Side-chain swaps in a minibinder against a Bacteroides KilA-N domain-containing protein

The target, a KilA-N domain-containing protein from Bacteroides: MKYEFIADNGARFEMDIEANKLMLDVAKVAESLRKDKQPQVWMNKRSVPGFLDLACKQMGCKADKLVHEVRKVDGTVELWLEAFVAMEYLRWADDRLATWFAGKINELISDGTISCE

The starting binder, 93 residues long: SNGPPTEYSKKRYRELGQAGREAFEEALEEFKKEGKASEEDEKEVRKQIKKFEGPVTVQEVLDAILKIRGLNIELGIAIHVRFMQKLIEFIRQ

The site is largely helical. The binder's fourth helix runs across target Leu54, Gln58, Met59 and Phe84 toward a patch around Met15 and Ile109. Its first helix also reaches target Ile109, while its third meets Ala102, Asn106, Glu88 and Arg91.

All structures and binding effects here are a prediction model's informed guesses, not measurements. Each mutant is compared with the template, the best design so far, and replaces it only if predicted to be better.

1. Problem: Binder Ala78 only grazes target Gln58. Would alanine 78 to tyrosine be a gain or a loss for binding? Solution: A predicted loss. The mutant cannot be placed reliably on the target, perhaps because the ring needs more room than this position offers.

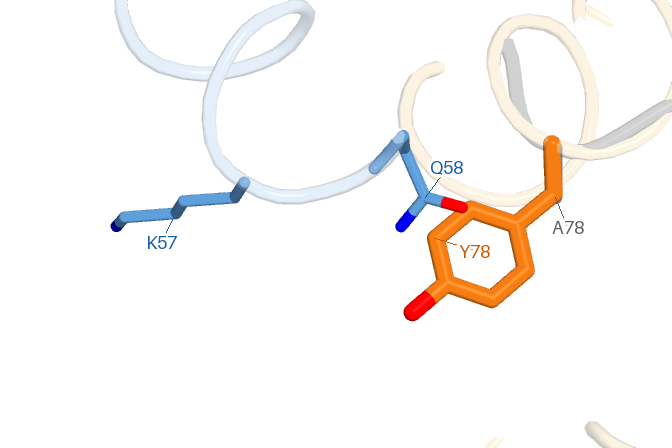
Alanine 78 to tyrosine, overlaid on the template's pose near target Lys57 and Gln58, with the old side chain gray, the new orange and target residues blue. Each close-up shows one of several predicted models, with close polar atoms joined by dashes; the text follows the consensus of the predictions, so the two can differ.

2. Problem: Binder Leu16, in the first helix, rests against target Ile109. Can you tell me whether leucine 16 to isoleucine improves affinity? Solution: Yes, predicted affinity improves, and this becomes the template. Ile16 keeps the same partner, while contacts grow along the fourth helix and thin along the third. Branching nearer the backbone may seat the binder a little differently.

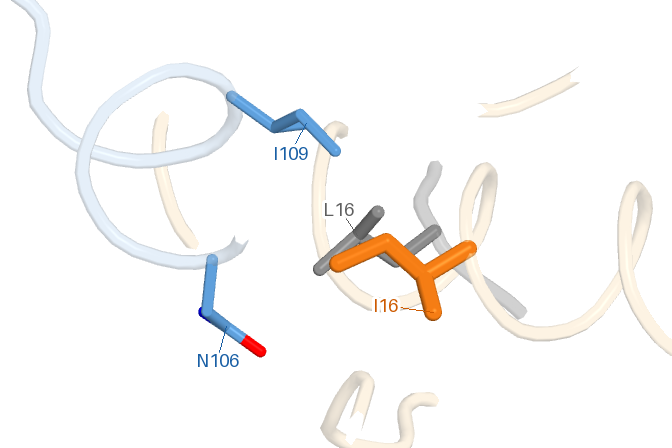
Leucine 16 to isoleucine, with target Asn106 and Ile109.

3. Problem: Binder Ile88 lies on target strand residues Asn20, Lys21 and Leu22. If the binder carried isoleucine 88 to asparagine, would binding get stronger? Solution: No, it is expected to stay about the same. Asn88 touches target Met15 and Asn20, and its hydrogen bond to the latter's backbone may offset the lost nonpolar contact.

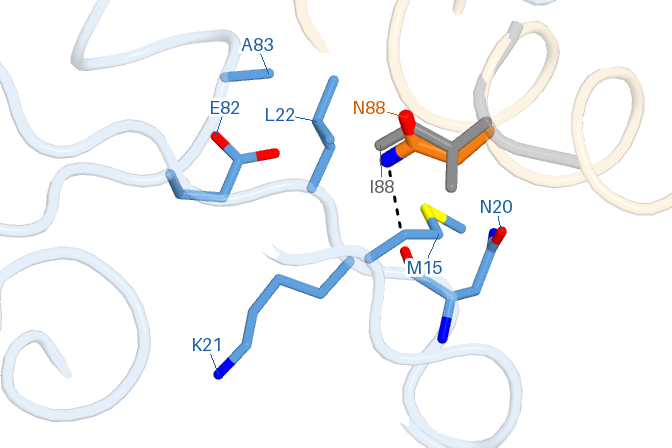
Isoleucine 88 to asparagine, with target Met15, Asn20, Lys21 and Leu22.

4. Problem: Binder Val58, in the third helix, touches target Ala102 and Asn106, with a backbone hydrogen bond to the latter. Is valine 58 to arginine a gain or a loss? Solution: A large predicted loss. No trustworthy bound arrangement emerges. A long, charged side chain probably cannot fit so close to the target helix.

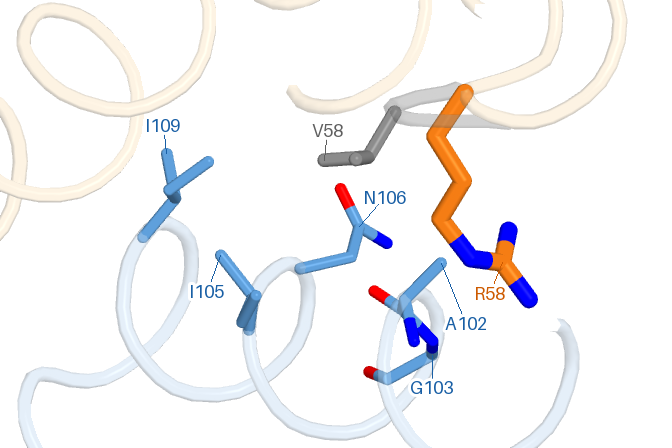
Valine 58 to arginine, with target Ala102, Ile105 and Asn106.

5. Problem: Binder Arg69, in the third helix, forms a salt bridge with target Glu88 but sits near Arg91. Does arginine 69 to glutamate improve affinity? Solution: No, computed affinity drops. The bridge gives way to two neighboring negative charges, which likely repel.

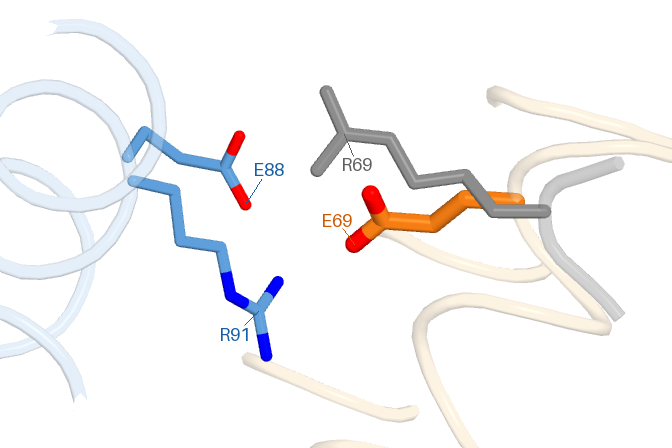
Arginine 69 to glutamate, with target Glu88 and Arg91.

6. Problem: Binder Leu62, also in the third helix, contacts target Met87. With leucine 62 to tyrosine, would binding strengthen? Solution: No, modelled binding stays about level. Tyr62 still meets that methionine, suggesting that either side chain supplies enough nonpolar surface.

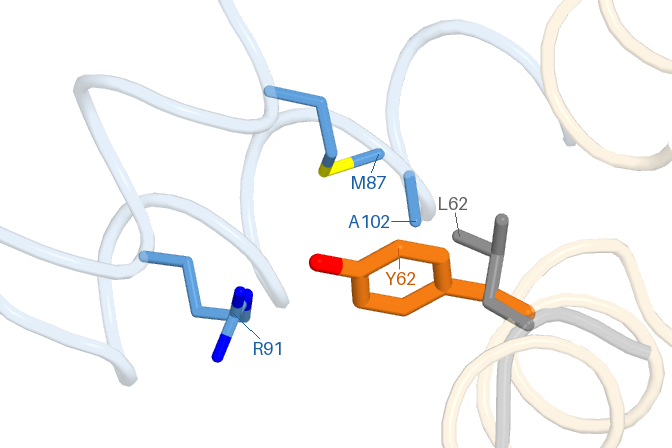
Leucine 62 to tyrosine, with target Met87, Arg91 and Ala102.

7. Problem: Binder Ala78, in the fourth helix, now sits against target Gln58. Would alanine 78 to serine be a gain or a loss? Solution: Neither, by prediction. Serine hydrogen-bonds to the glutamine, but that may only repay the cost of shedding water.

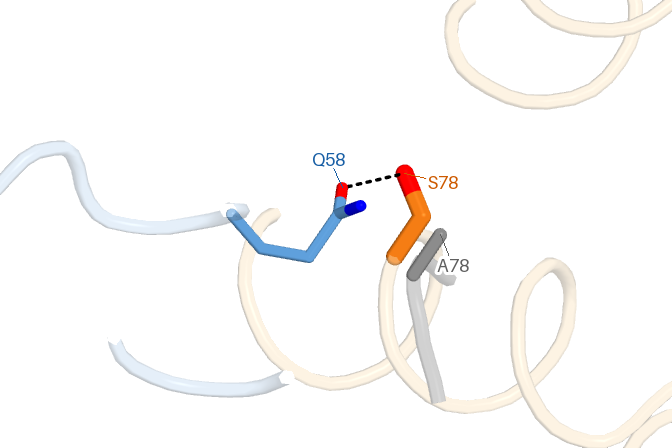
Alanine 78 to serine, with target Gln58.

8. Problem: Binder Ile16 leans on target Ile109. Could you say whether isoleucine 16 to threonine improves affinity? Solution: No, predicted affinity falls. Thr16 holds no lasting target contact, and binder Met84 and Leu87 lose target Ala83 and Ile105, respectively. Threonine branches like isoleucine but is probably too small and polar here.

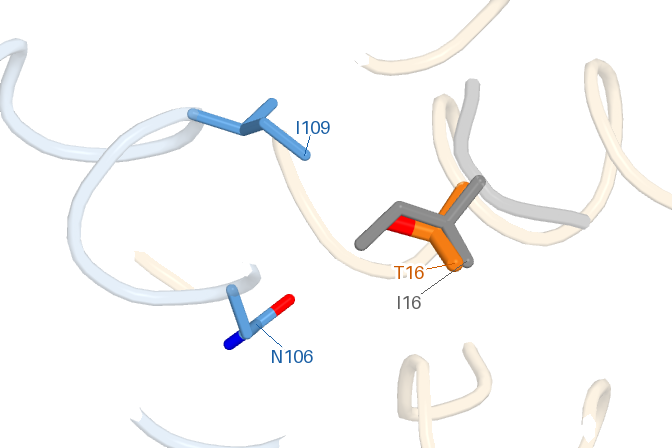
Isoleucine 16 to threonine, with target Asn106 and Ile109.

9. Problem: Binder Tyr13, in the first helix, lies against target Ser110. If the binder carried tyrosine 13 to leucine, would it bind more strongly? Solution: No, binding is expected to weaken. Leu13 loses that contact and merely brushes target Asn106, apparently lacking the ring's reach.

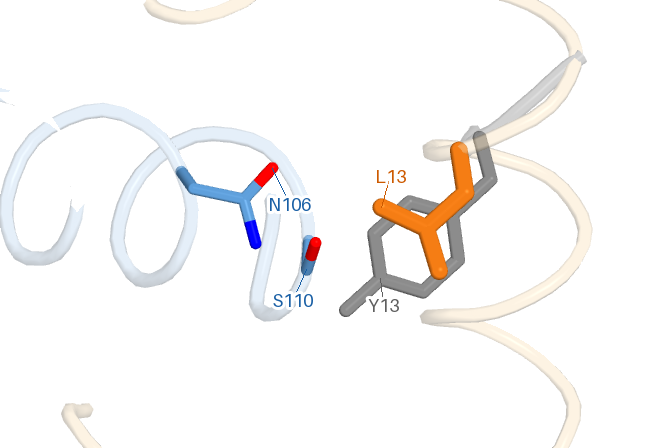
Tyrosine 13 to leucine, with target Asn106 and Ser110.

10. Problem: Binder Ala78 touches target Gln58. Is alanine 78 to leucine a gain or a loss? Solution: A computed loss. Leucine keeps the contact, so that alone explains little. With serine tolerated and tyrosine disfavored, the position seems to prefer small residues.

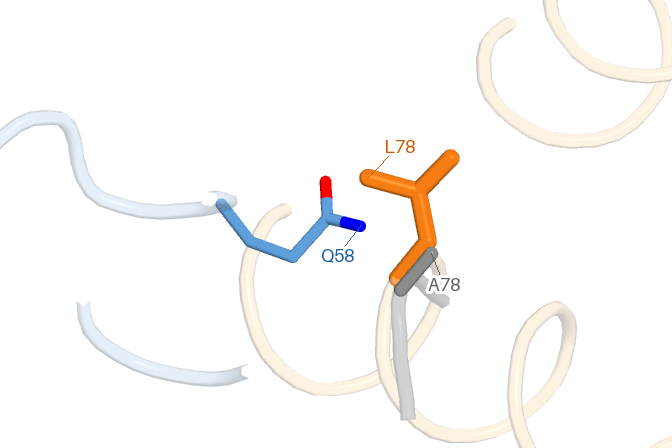
Alanine 78 to leucine, with target Gln58.

11. Problem: Binder Met84, in the fourth helix, nestles against target Ala83 and Phe84. Does methionine 84 to valine improve affinity? Solution: No, predicted affinity drops sharply. Valine only skims target Glu82, Ala83 and Phe84. It likely leaves a gap in the middle of the interface, and it also suits helices less well.

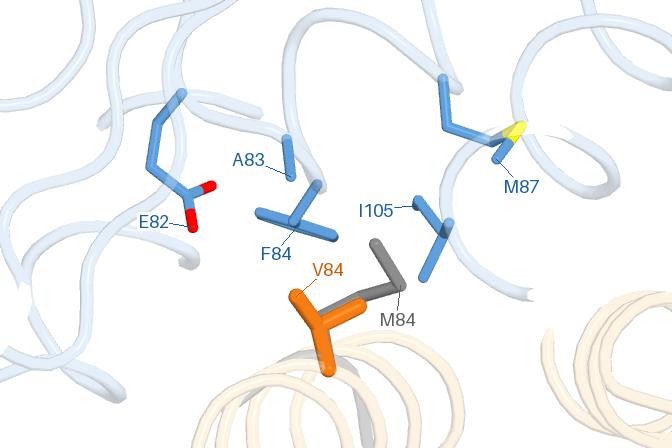
Methionine 84 to valine, with target Glu82, Ala83 and Phe84.

12. Problem: Binder Ile91, late in the fourth helix, contacts target Met15 and Leu108. Would isoleucine 91 to methionine strengthen binding? Solution: No, modelled binding is much the same. Met91 adds target Ile109, but binder Val58, Met84 and Leu87 lose some packing, which may cancel the benefit.

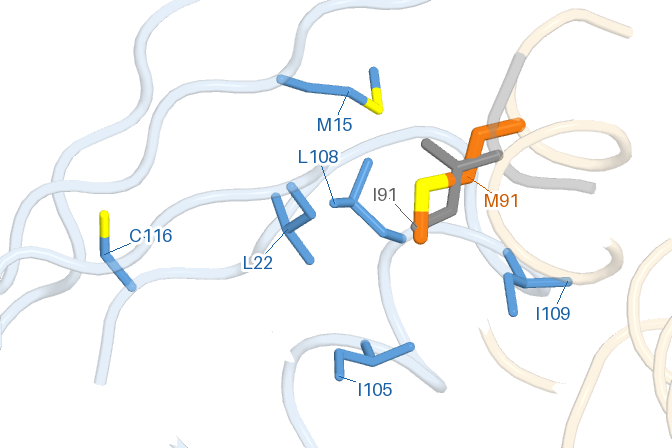
Isoleucine 91 to methionine, with target Met15, Leu108 and Ile109.

13. Problem: Binder Phe90, in the same helix, presses on target Ile109. Would phenylalanine 90 to leucine be a gain or a loss? Solution: A large predicted gain, and the swap joins Ile16 in the template. Leu90 keeps the same partner, so the contacts do not explain the gain. Possibly the smaller side chain lets the surrounding residues fit better.

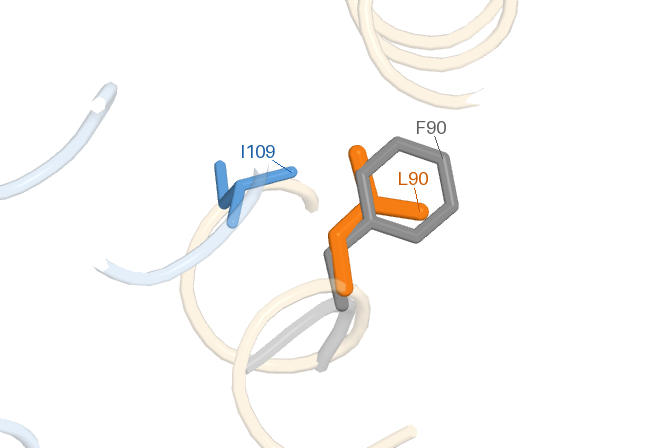
Phenylalanine 90 to leucine, with target Ile109.

14. Problem: Binder Met84 still rests on target Ala83 and Phe84. Can you tell me whether methionine 84 to tyrosine improves affinity? Solution: No, computed affinity declines. Tyrosine keeps both contacts and adds hydrogen bonds to target Glu82 and the Leu22 backbone. Accommodating a rigid ring and burying its hydroxyl may cost more than those bonds return.

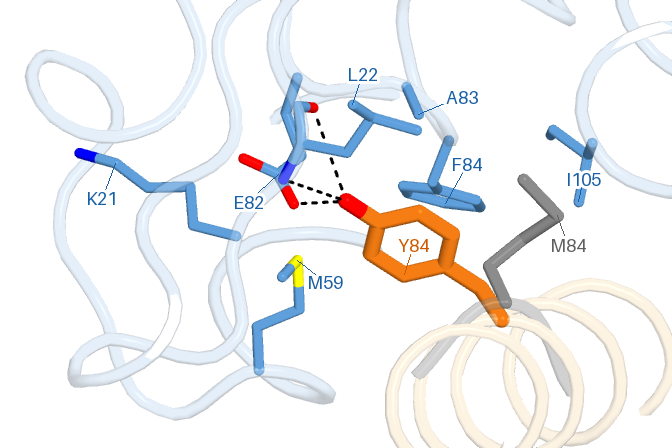
Methionine 84 to tyrosine, with target Leu22, Glu82, Ala83 and Phe84.

15. Problem: In this template, binder Ile91 touches target Met15, Leu108 and Ile109. Would isoleucine 91 to methionine strengthen binding here? Solution: No, it is expected to stay about the same. Methionine also reaches target Leu22 and Ile105, but immobilizing its flexible chain may use up the advantage.

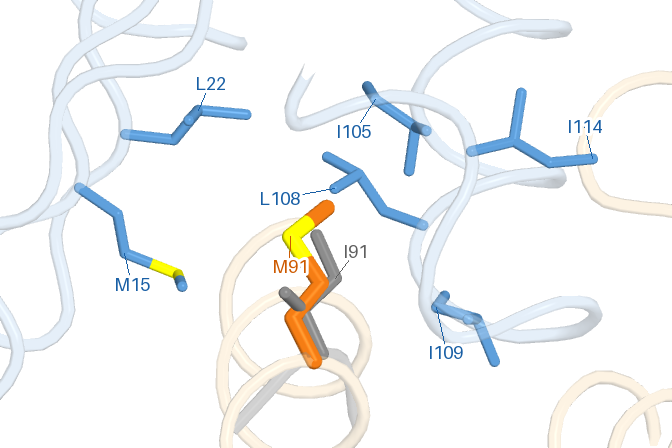
Isoleucine 91 to methionine, with target Met15, Leu22, Ile105, Leu108 and Ile109.

16. Problem: Binder His80, in the fourth helix, lies against target Phe84. Is histidine 80 to glutamate a gain or a loss? Solution: A predicted gain, carried into the template. Glu80 keeps that contact and forms a salt bridge with target Arg91, which presumably outweighs repulsion from nearby target Glu88.

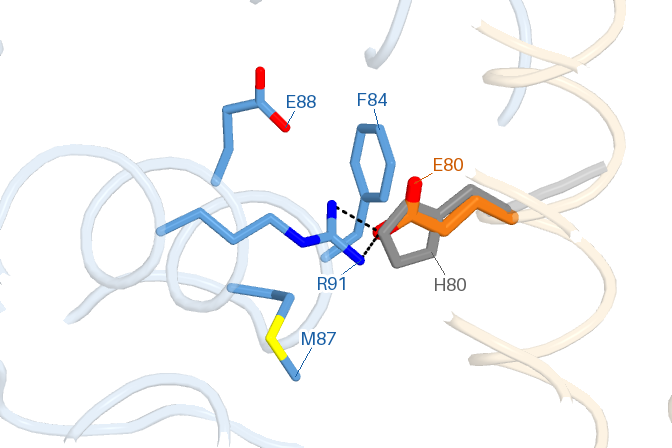
Histidine 80 to glutamate, with target Phe84, Glu88 and Arg91.

17. Problem: Binder Val81, next along the helix, contacts target Gln58, Met59 and Phe84. Does valine 81 to isoleucine improve affinity? Solution: No, modelled affinity is steady. Ile81 adds target Ala55, while binder Ala78 loses target Gln58 and binder Arg92 loses its hydrogen bond to target Asn20, plausibly an even trade.

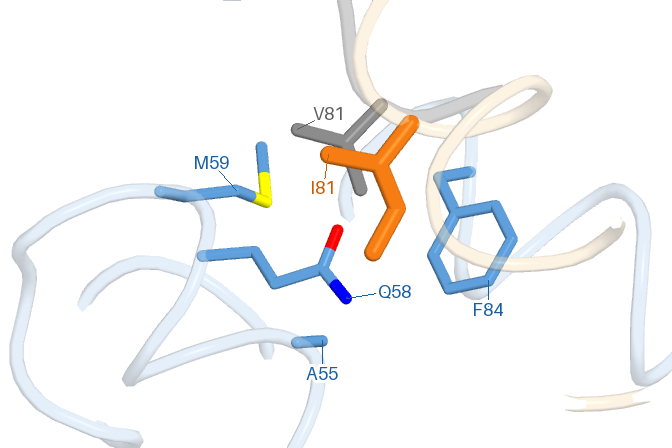
Valine 81 to isoleucine, with target Ala55, Gln58, Met59 and Phe84.

18. Problem: Binder Thr57, in a loop, just brushes target Asn106. If the binder carried threonine 57 to glycine, would binding get stronger? Solution: No, predicted binding hardly moves. Glycine makes the same glancing contact, suggesting that the threonine side chain contributes little.

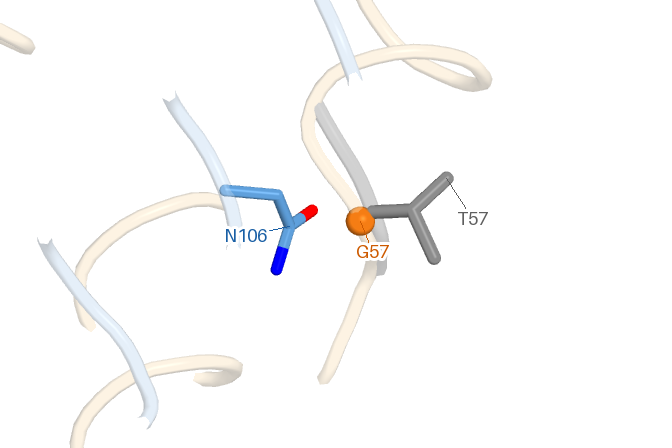
Threonine 57 to glycine, with target Asn106.

The best design combines leucine 16 to isoleucine, phenylalanine 90 to leucine and histidine 80 to glutamate. It is predicted to be far better than the start, and its interface is modelled with confidence.

Its sequence: SNGPPTEYSKKRYREIGQAGREAFEEALEEFKKEGKASEEDEKEVRKQIKKFEGPVTVQEVLDAILKIRGLNIELGIAIEVRFMQKLIELIRQ

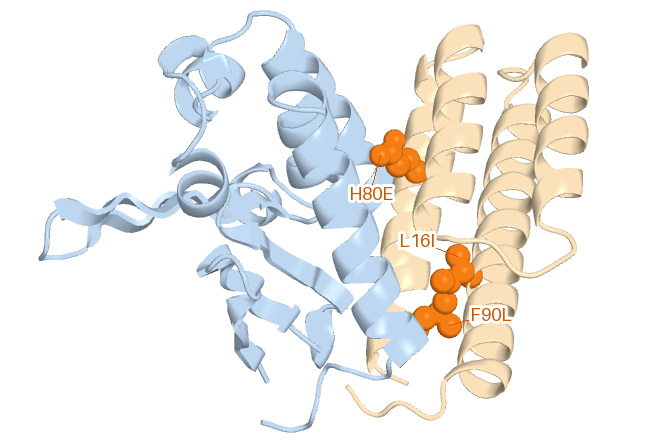
The final complex, with the target pale blue, the binder pale orange, and binder Ile16, Glu80 and Leu90 as orange spheres.

What, then, does this target want? The predictions favor aliphatic side chains around target Ile109: isoleucine at binder position 16 and leucine at 90, alongside Leu87 and either isoleucine or methionine at 91. They favor binder Met84 against target Ala83 and Phe84, compact Val58 against target Ala102 and Asn106, and Tyr13 reaching target Ser110. Charges do best when paired, binder Arg69 with target Glu88 and binder Glu80 with target Arg91.

Binder positions 57, 62, 81 and 88 tolerate the swaps tried. The predictions disfavor bulk at 78, arginine at 58, glutamate at 69, threonine at 16, leucine at 13, and valine or tyrosine at 84. Extra contacts or hydrogen bonds alone do not reliably improve predicted binding here, where size and shape seem to matter more.